# Substitutions in a nanobody against a helix-hairpin-helix protein

The target was a helix-hairpin-helix domain-containing protein from a Planctomycetota bacterium.

Target sequence: MVELDRAERKTARFEVDLNSADWPELVQLPQIGETLAKRIVESRRSQGAFRTHQDLLRVRGIGPKTLDLIRPHLRPLPEQGTLAQK

Starting nanobody, numbered sequentially along the chain: EVQLVESGGGLVQPGGSLRLSCAASGFTLGDYNMSWVRQAPGKGLEWVSYINYKDGSKNYADSVKGRFTISRDNSKNTLYLQMNSLRAEDTASYYCARLGDDYSFERVWGQGTLVTVSS

Co-folded model of the target and the binder:
Amino acid sequence: MVELDRAERKTARFEVDLNSADWPELVQLPQIGETLAKRIVESRRSQGAFRTHQDLLRVRGIGPKTLDLIRPHLRPLPEQGTLAQK
Amino acid sequence: EVQLVESGGGLVQPGGSLRLSCAASGFTLGDYNMSWVRQAPGKGLEWVSYINYKDGSKNYADSVKGRFTISRDNSKNTLYLQMNSLRAEDTASYYCARLGDDYSFERVWGQGTLVTVSS
């Protein structure tokens, strides 16, 4: 029997769409549990879609360190990103 | 000490069924949110299913909704994934995962069990 250790202790990479993923998919991200995942969903529902990954900072409990850890697992956003709108 | 051991994978024809098991040791499975993830050959990880430990609510990726069912038996400390109506694109190594709380890096995965769907 061959011991395959490829999935253990690896930094797994998901491709998560920030604006369409339900909170259980968001929980797969590093440092994101149910509370933060649900806040992300609530924020996009109440404050509109995230236009950039940095918009995650508007979510209470998500700071720059957490954003940096999860950003590699996030699918790029397709719109103009940083364009402000009123 | 903390371990997850998946079993039940194998070769199956399209349209067939398999039940995967994930035996937990070193912790009480019913105290943690759990998920199934999979990795197809040459692909990244894909989330499959989730079960909440408090209320037992279940969630599924769109690609498996209606075909897969996550469940647990706390008396056996075991998580299950019932997979019906299997398709070639379901071919992957399947892993169960114990999920952590917010700000945690503590995620525990098993070794995986291979499911091959081929005619």

All structures and effects on binding reported here came from computation, not experiment.

## Trial 1: G30S and Y103G

G30S with Y103G was predicted to be harmless, ranking about level with the starting design, which remained the incumbent. Binder position 30 made no steady contact either way. In CDR3, glycine lost the tyrosine's contacts with target L36 and G61 but kept a backbone hydrogen bond to Q31, suggesting that the ring was dispensable here.

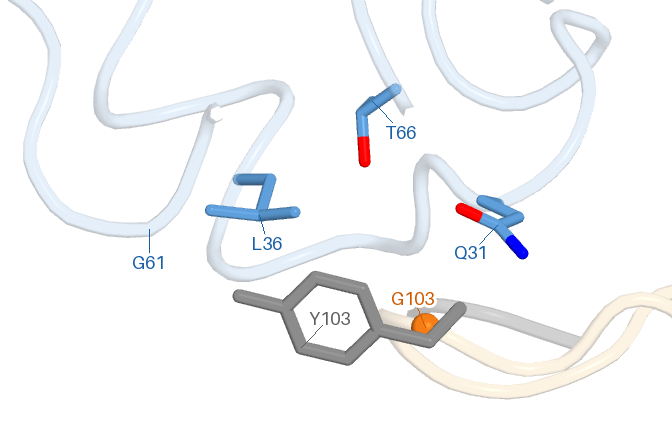
Y103G beside target Q31, L36, G61 and T66, with the old side chain gray, the new one orange and target residues blue. In every panel, a dashed line is a polar contact in that particular model; some don't hold up in repeat predictions, and the text doesn't count them.

## Trial 2: N59V and D102R

The predicted effect of N59V with D102R was negative. Binder N59 had rested against target P24, while D102 had hydrogen-bonded to the backbone of target G33 and L36. Arginine cannot accept such bonds as aspartate does, a possible cause, but the variant had no reliable pose to inspect.

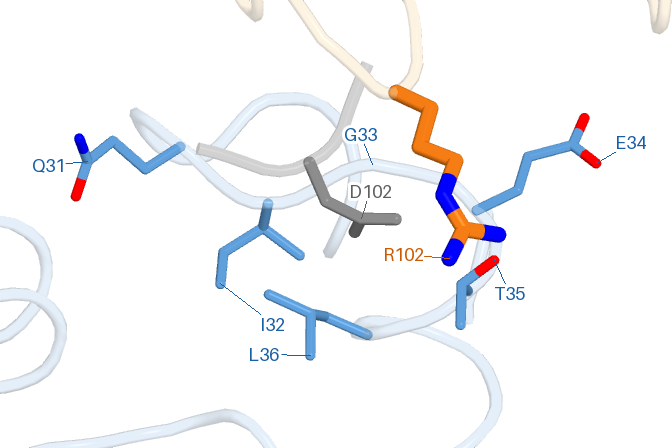
D102R laid onto the earlier pose, beside target Q31 to L36.

## Trial 3: N52Y and L99S

N52Y with L99S ranked worse. Binder position 52 lost its hydrogen bond to target E34, and the small, polar S99 gave up leucine's packing on target V27. The pose shifted, also separating binder Y50 from E34. Either substitution could have loosened the fit.

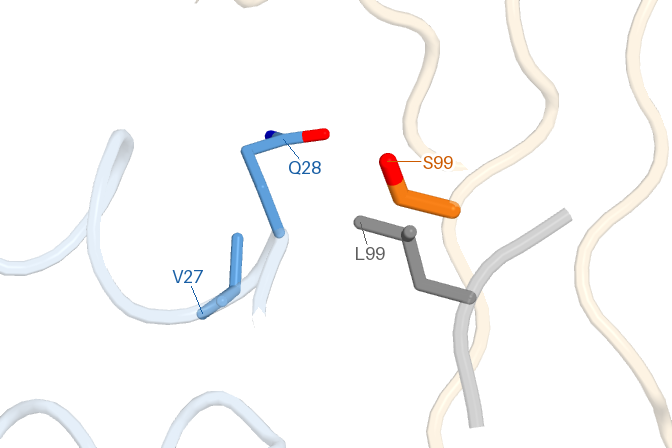
L99S near target V27 and Q28.

## Trial 4: Y50R and D102W

Y50R and D102W together ranked far worse. In CDR2, Y50 had covered target W23, P24 and V27 and hydrogen-bonded to E34. No dependable pose emerged, but a charge on that nonpolar patch, or tryptophan's bulk in place of binder D102, may have been costly.

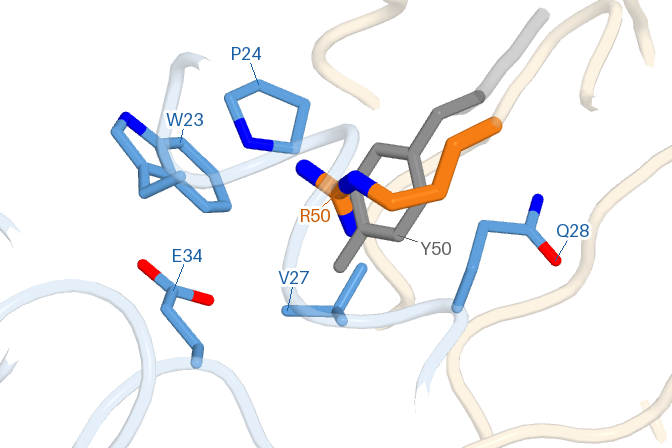
Y50R with target W23, P24, V27, Q28 and E34.

## Trial 5: Y103G and R107D

Pairing Y103G with R107D was predicted to be very harmful, and left the pose uncertain. Binder R107 had donated hydrogen bonds to the backbone of target V27, Q28 and L29, at a helix end where carbonyl oxygens would repel aspartate. Since Y103G had been tolerated in trial 1, R107D was the likelier cause.

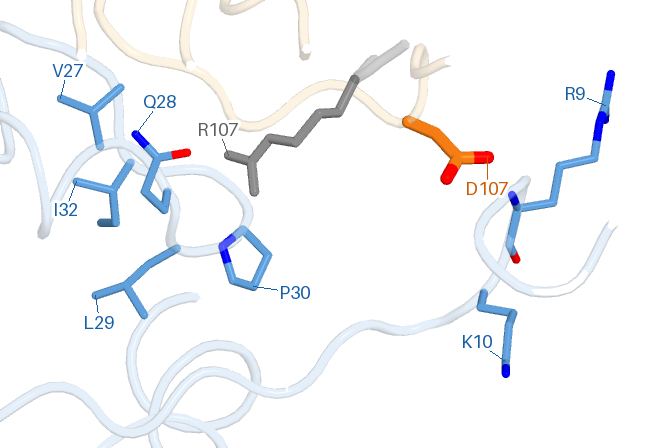
R107D laid onto the earlier pose, near target R9, K10, V27 to P30 and I32.

## Trial 6: D102N and R107D

With D102N and R107D, the modelled interaction got weaker. Asparagine preserved the shape of binder D102 without its charge, while position 107 again lost its donor to the target backbone. Without a trustworthy pose, arginine's role remained an inference.

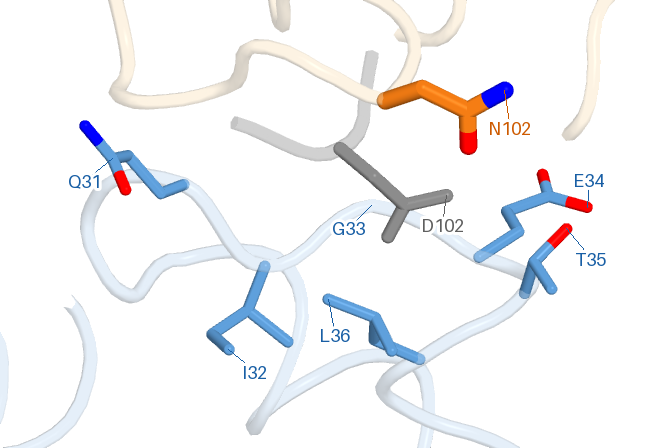
D102N beside target Q31 to L36.

## Trial 7: S35Y and Y103S

S35Y with Y103S had a strongly negative predicted effect. Binder S35, in CDR1, had hydrogen-bonded to target Q28. Because position 103 had already tolerated losing its ring, crowding by tyrosine at 35 seemed the more plausible explanation, although the variant could not be placed with confidence.

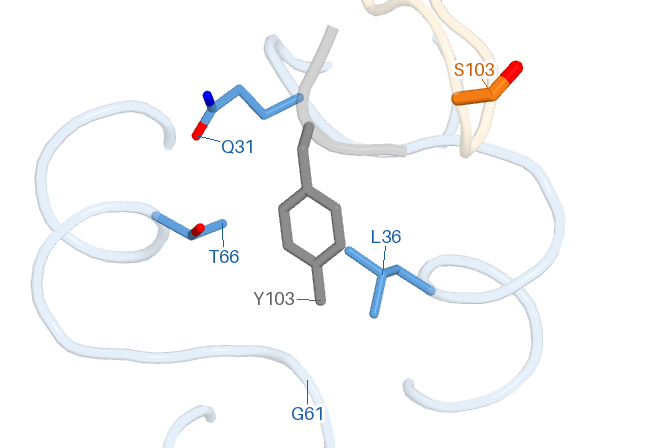
Y103S laid onto the earlier pose, near target Q31, L36, G61 and T66.

## Trial 8: L99G and F105V

The combination of L99G and F105V ranked worse. Binder L99 had lain against target V27, and F105 against Q31 and L69; neither smaller replacement held a steady contact. Binder N59 gained packing on target W23, apparently too little to offset the lost nonpolar surface.

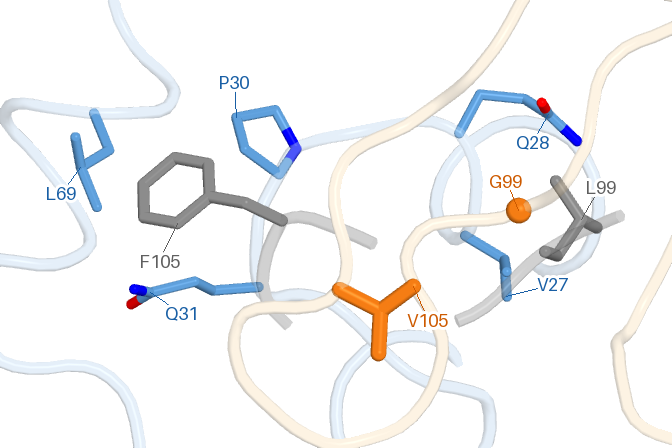
F105V and L99G with target V27, Q28, P30, Q31 and L69.

## Trial 9: N33H and R107E

N33H with R107E ranked far below the incumbent and yielded no convincing pose. Binder N33 had only grazed target E34. Glutamate at 107, though longer than aspartate, likewise could not donate hydrogen bonds to the target's carbonyls, which made it the likelier problem.

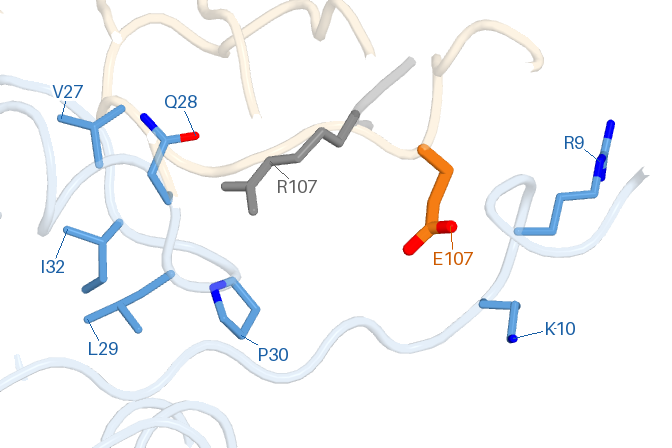
R107E laid onto the earlier pose, near target R9, K10, V27 to P30 and I32.

## Trial 10: Y50E and N52R

The modelled interaction became much weaker with Y50E and N52R. Both original residues had hydrogen-bonded to target E34. Arginine might have paired with that acid, but glutamate brought a like charge nearby and removed the ring covering target W23, P24 and V27. The pose was too uncertain to test this reasoning.

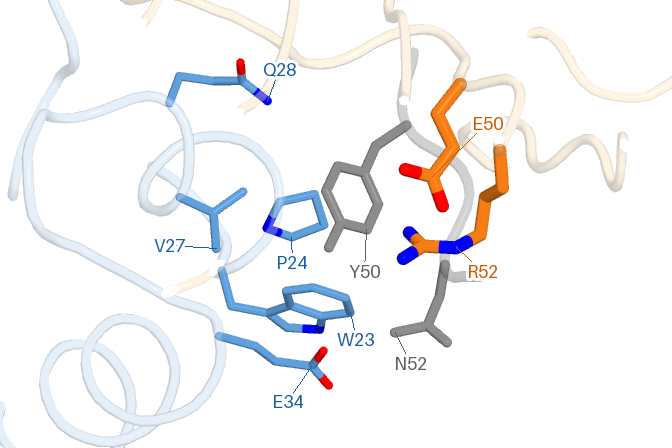
Y50E and N52R with target W23, P24, V27, Q28 and E34.

## Trial 11: L99Y and S104G

L99Y with S104G was predicted to be helpful, and this variant became the incumbent. Binder Y99 still packed on target V27, while G104 lost serine's backbone hydrogen bond to target Q31. The pose shifted, parting binder D102 from target G33 and binder Y50 from target P24. These contacts did not explain the gain, though glycine may have let CDR3 settle differently.

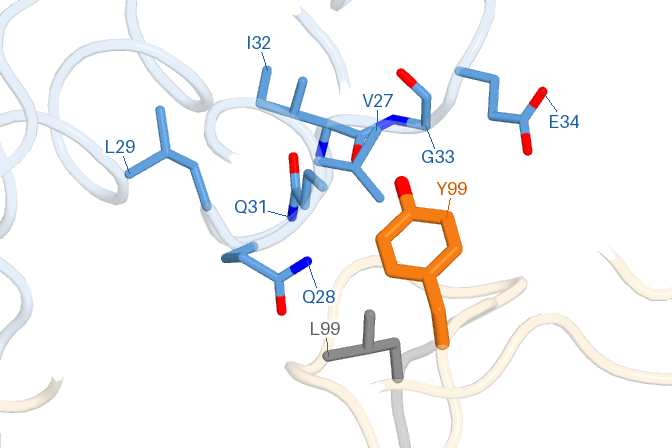
L99Y near target V27 to L29 and Q31 to E34.

## Trial 12: Y50W and N59D

Y50W with N59D ranked far worse than the new incumbent, with no reliable pose. Tryptophan may have been too broad for tyrosine's place against target W23, V27 and E34. Alternatively, aspartate's charge may have suited target P24 poorly.

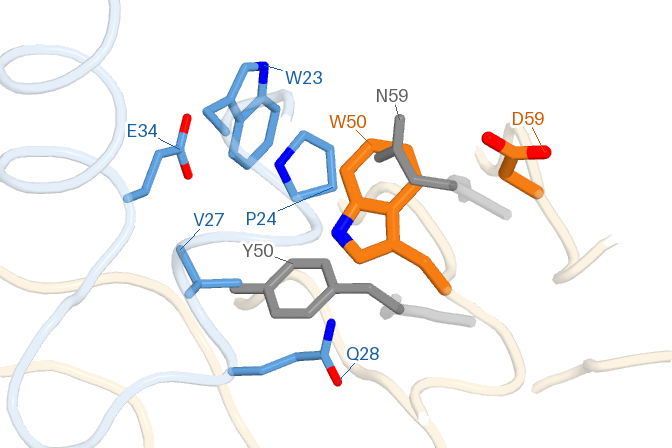
Y50W and N59D with target W23, P24, V27, Q28 and E34.

## Trial 13: N59H and Y99F

For N59H with Y99F, the predicted effect was positive, and both were carried forward. In a shifted pose, binder H59 reached target W23 as well as P24, and F99 lay against target Q28 as well as V27. Both rings plausibly improved the packing on this helix, but their contributions were not separated.

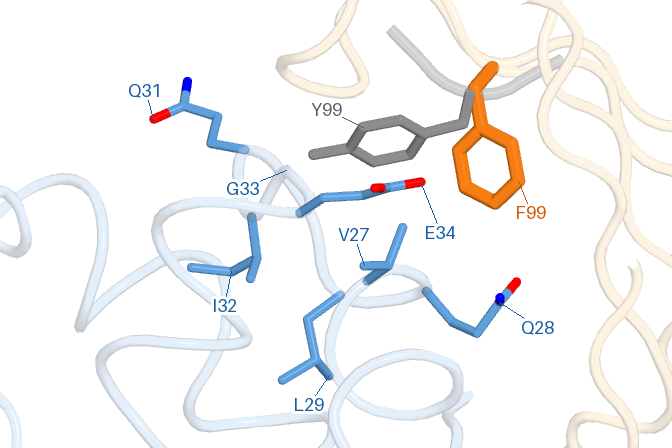
Y99F near target V27 to L29 and Q31 to E34.

## Trial 14: D55G and F105N

D55G with F105N left the ranking essentially unchanged, so the incumbent stayed. Binder position 55 had no steady contact before or after, and F105 by now only brushed target Q31, so asparagine probably had little to lose. Elsewhere, binder Y50 regained target P24, while binder N52 lost its bond to target E34.

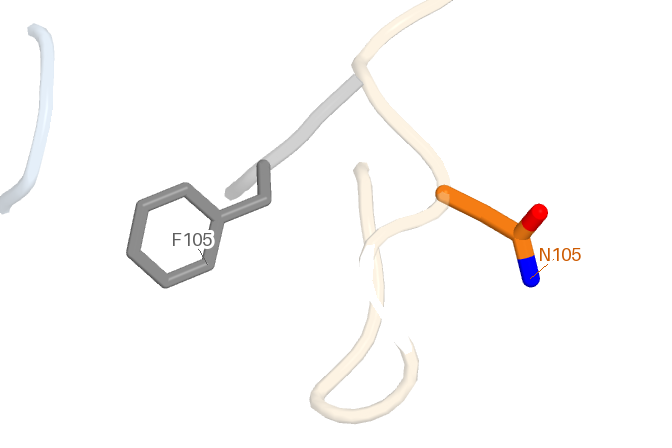
F105N, with the old binder laid onto the new pose and no target residue close enough to draw.

## Trial 15: Y50Q and Y103T

Y50Q and Y103T were together predicted to be very harmful. Binder Q50 packed only on target P24, giving up W23, V27 and E34, whereas position 103 touched the target lightly before and after. The loss of nonpolar cover at 50 therefore seemed the main cost. The binder also lost N52's bond to target E34 and W109's packing on target F14.

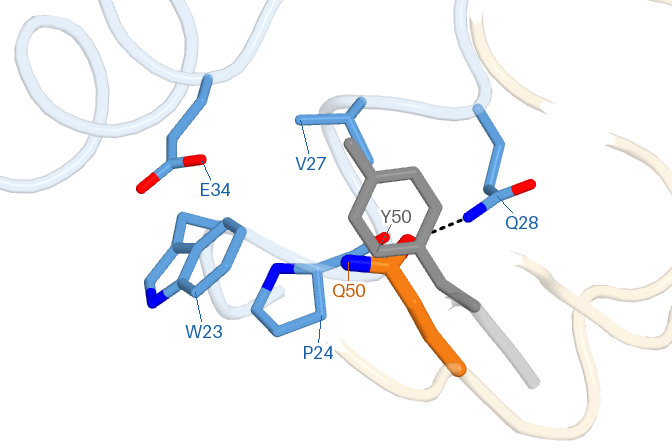
Y50Q with target W23, P24, V27, Q28 and E34.

## Trial 16: S35D and R107S

S35D with R107S ranked far worse, and no credible pose was found. Both positions had hydrogen-bonded to target Q28, with R107 also reaching the V27 and L29 backbone. Serine was probably too short to replace arginine, and aspartate may have introduced an unwelcome charge at 35.

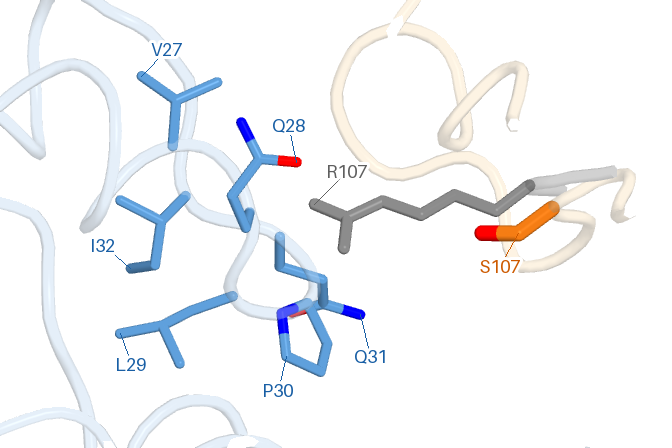
R107S laid onto the earlier pose, beside target V27 to I32.

## Trial 17: Y50M and E106P

With Y50M and E106P, the modelled interaction got stronger, and both were kept. Binder M50 covered target W23, P24 and V27 without tyrosine's bond to E34, suggesting that a flexible nonpolar chain suited this patch. Binder P106 lightly touched target L4 and Q28, where glutamate had made no steady contact, and may have reshaped CDR3. Neither substitution was tested alone.

The pose shifted: binder Y103 and G104 gained contacts with target V27, and binder G44 hydrogen-bonded to target E15. Binder F99 left V27, while N52 and R107 lost their bonds to target E34 and Q28, respectively.

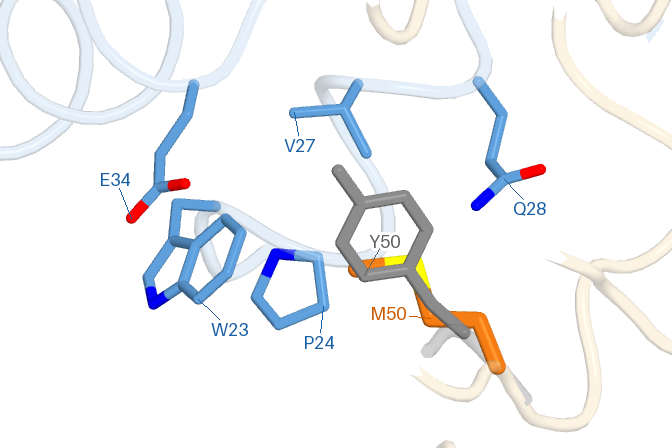
Y50M with target W23, P24, V27, Q28 and E34.

## The final design

The trial 17 variant was the overall best, ranking far better than the start, with a confidently predicted interface. It carried Y50M, N59H, L99F, S104G and E106P.

Final sequence: EVQLVESGGGLVQPGGSLRLSCAASGFTLGDYNMSWVRQAPGKGLEWVSMINYKDGSKHYADSVKGRFTISRDNSKNTLYLQMNSLRAEDTASYYCARFGDDYGFPRVWGQGTLVTVSS

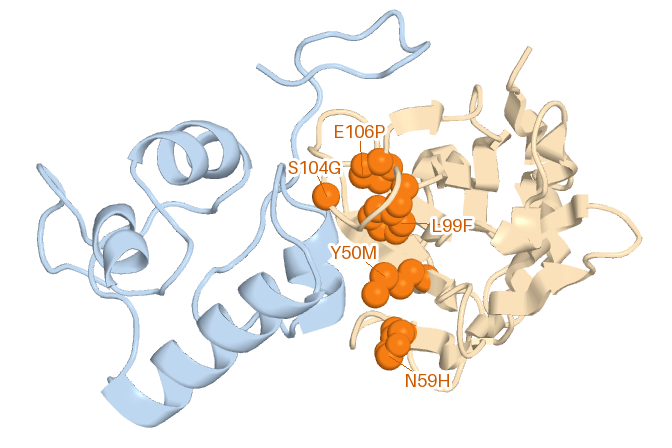
The final complex, with the target pale blue, the binder pale orange and side chains that differ from the start as orange spheres.

## What the target wants from a binder

The predictions favored nonpolar cover for target W23, P24 and V27, supplied by binder M50 and the H59 ring. Around target Q28, they favored a small hydrogen-bonding residue at binder 35, an aromatic at 99, and the unchanged W47. Framework V37 and L45 covered target F14 from start to finish, although they were never varied.

In CDR3, the favored arrangement included G104 and P106, with the backbone of 104 and 105 hydrogen-bonding to target V27, Q28, L29 and I32. Binder F105 ended up against target F14, P30 and H73, so its earlier tolerance of substitution may no longer hold.

The predictions disfavored variants with charged residues, glutamine or tryptophan at binder 50, tyrosine or aspartate at 35, or very small residues at 99. Every variant replacing D102 or R107 also ranked worse, though neither was a main contact in the final pose. Because all substitutions came in pairs, these preferences remained inferences.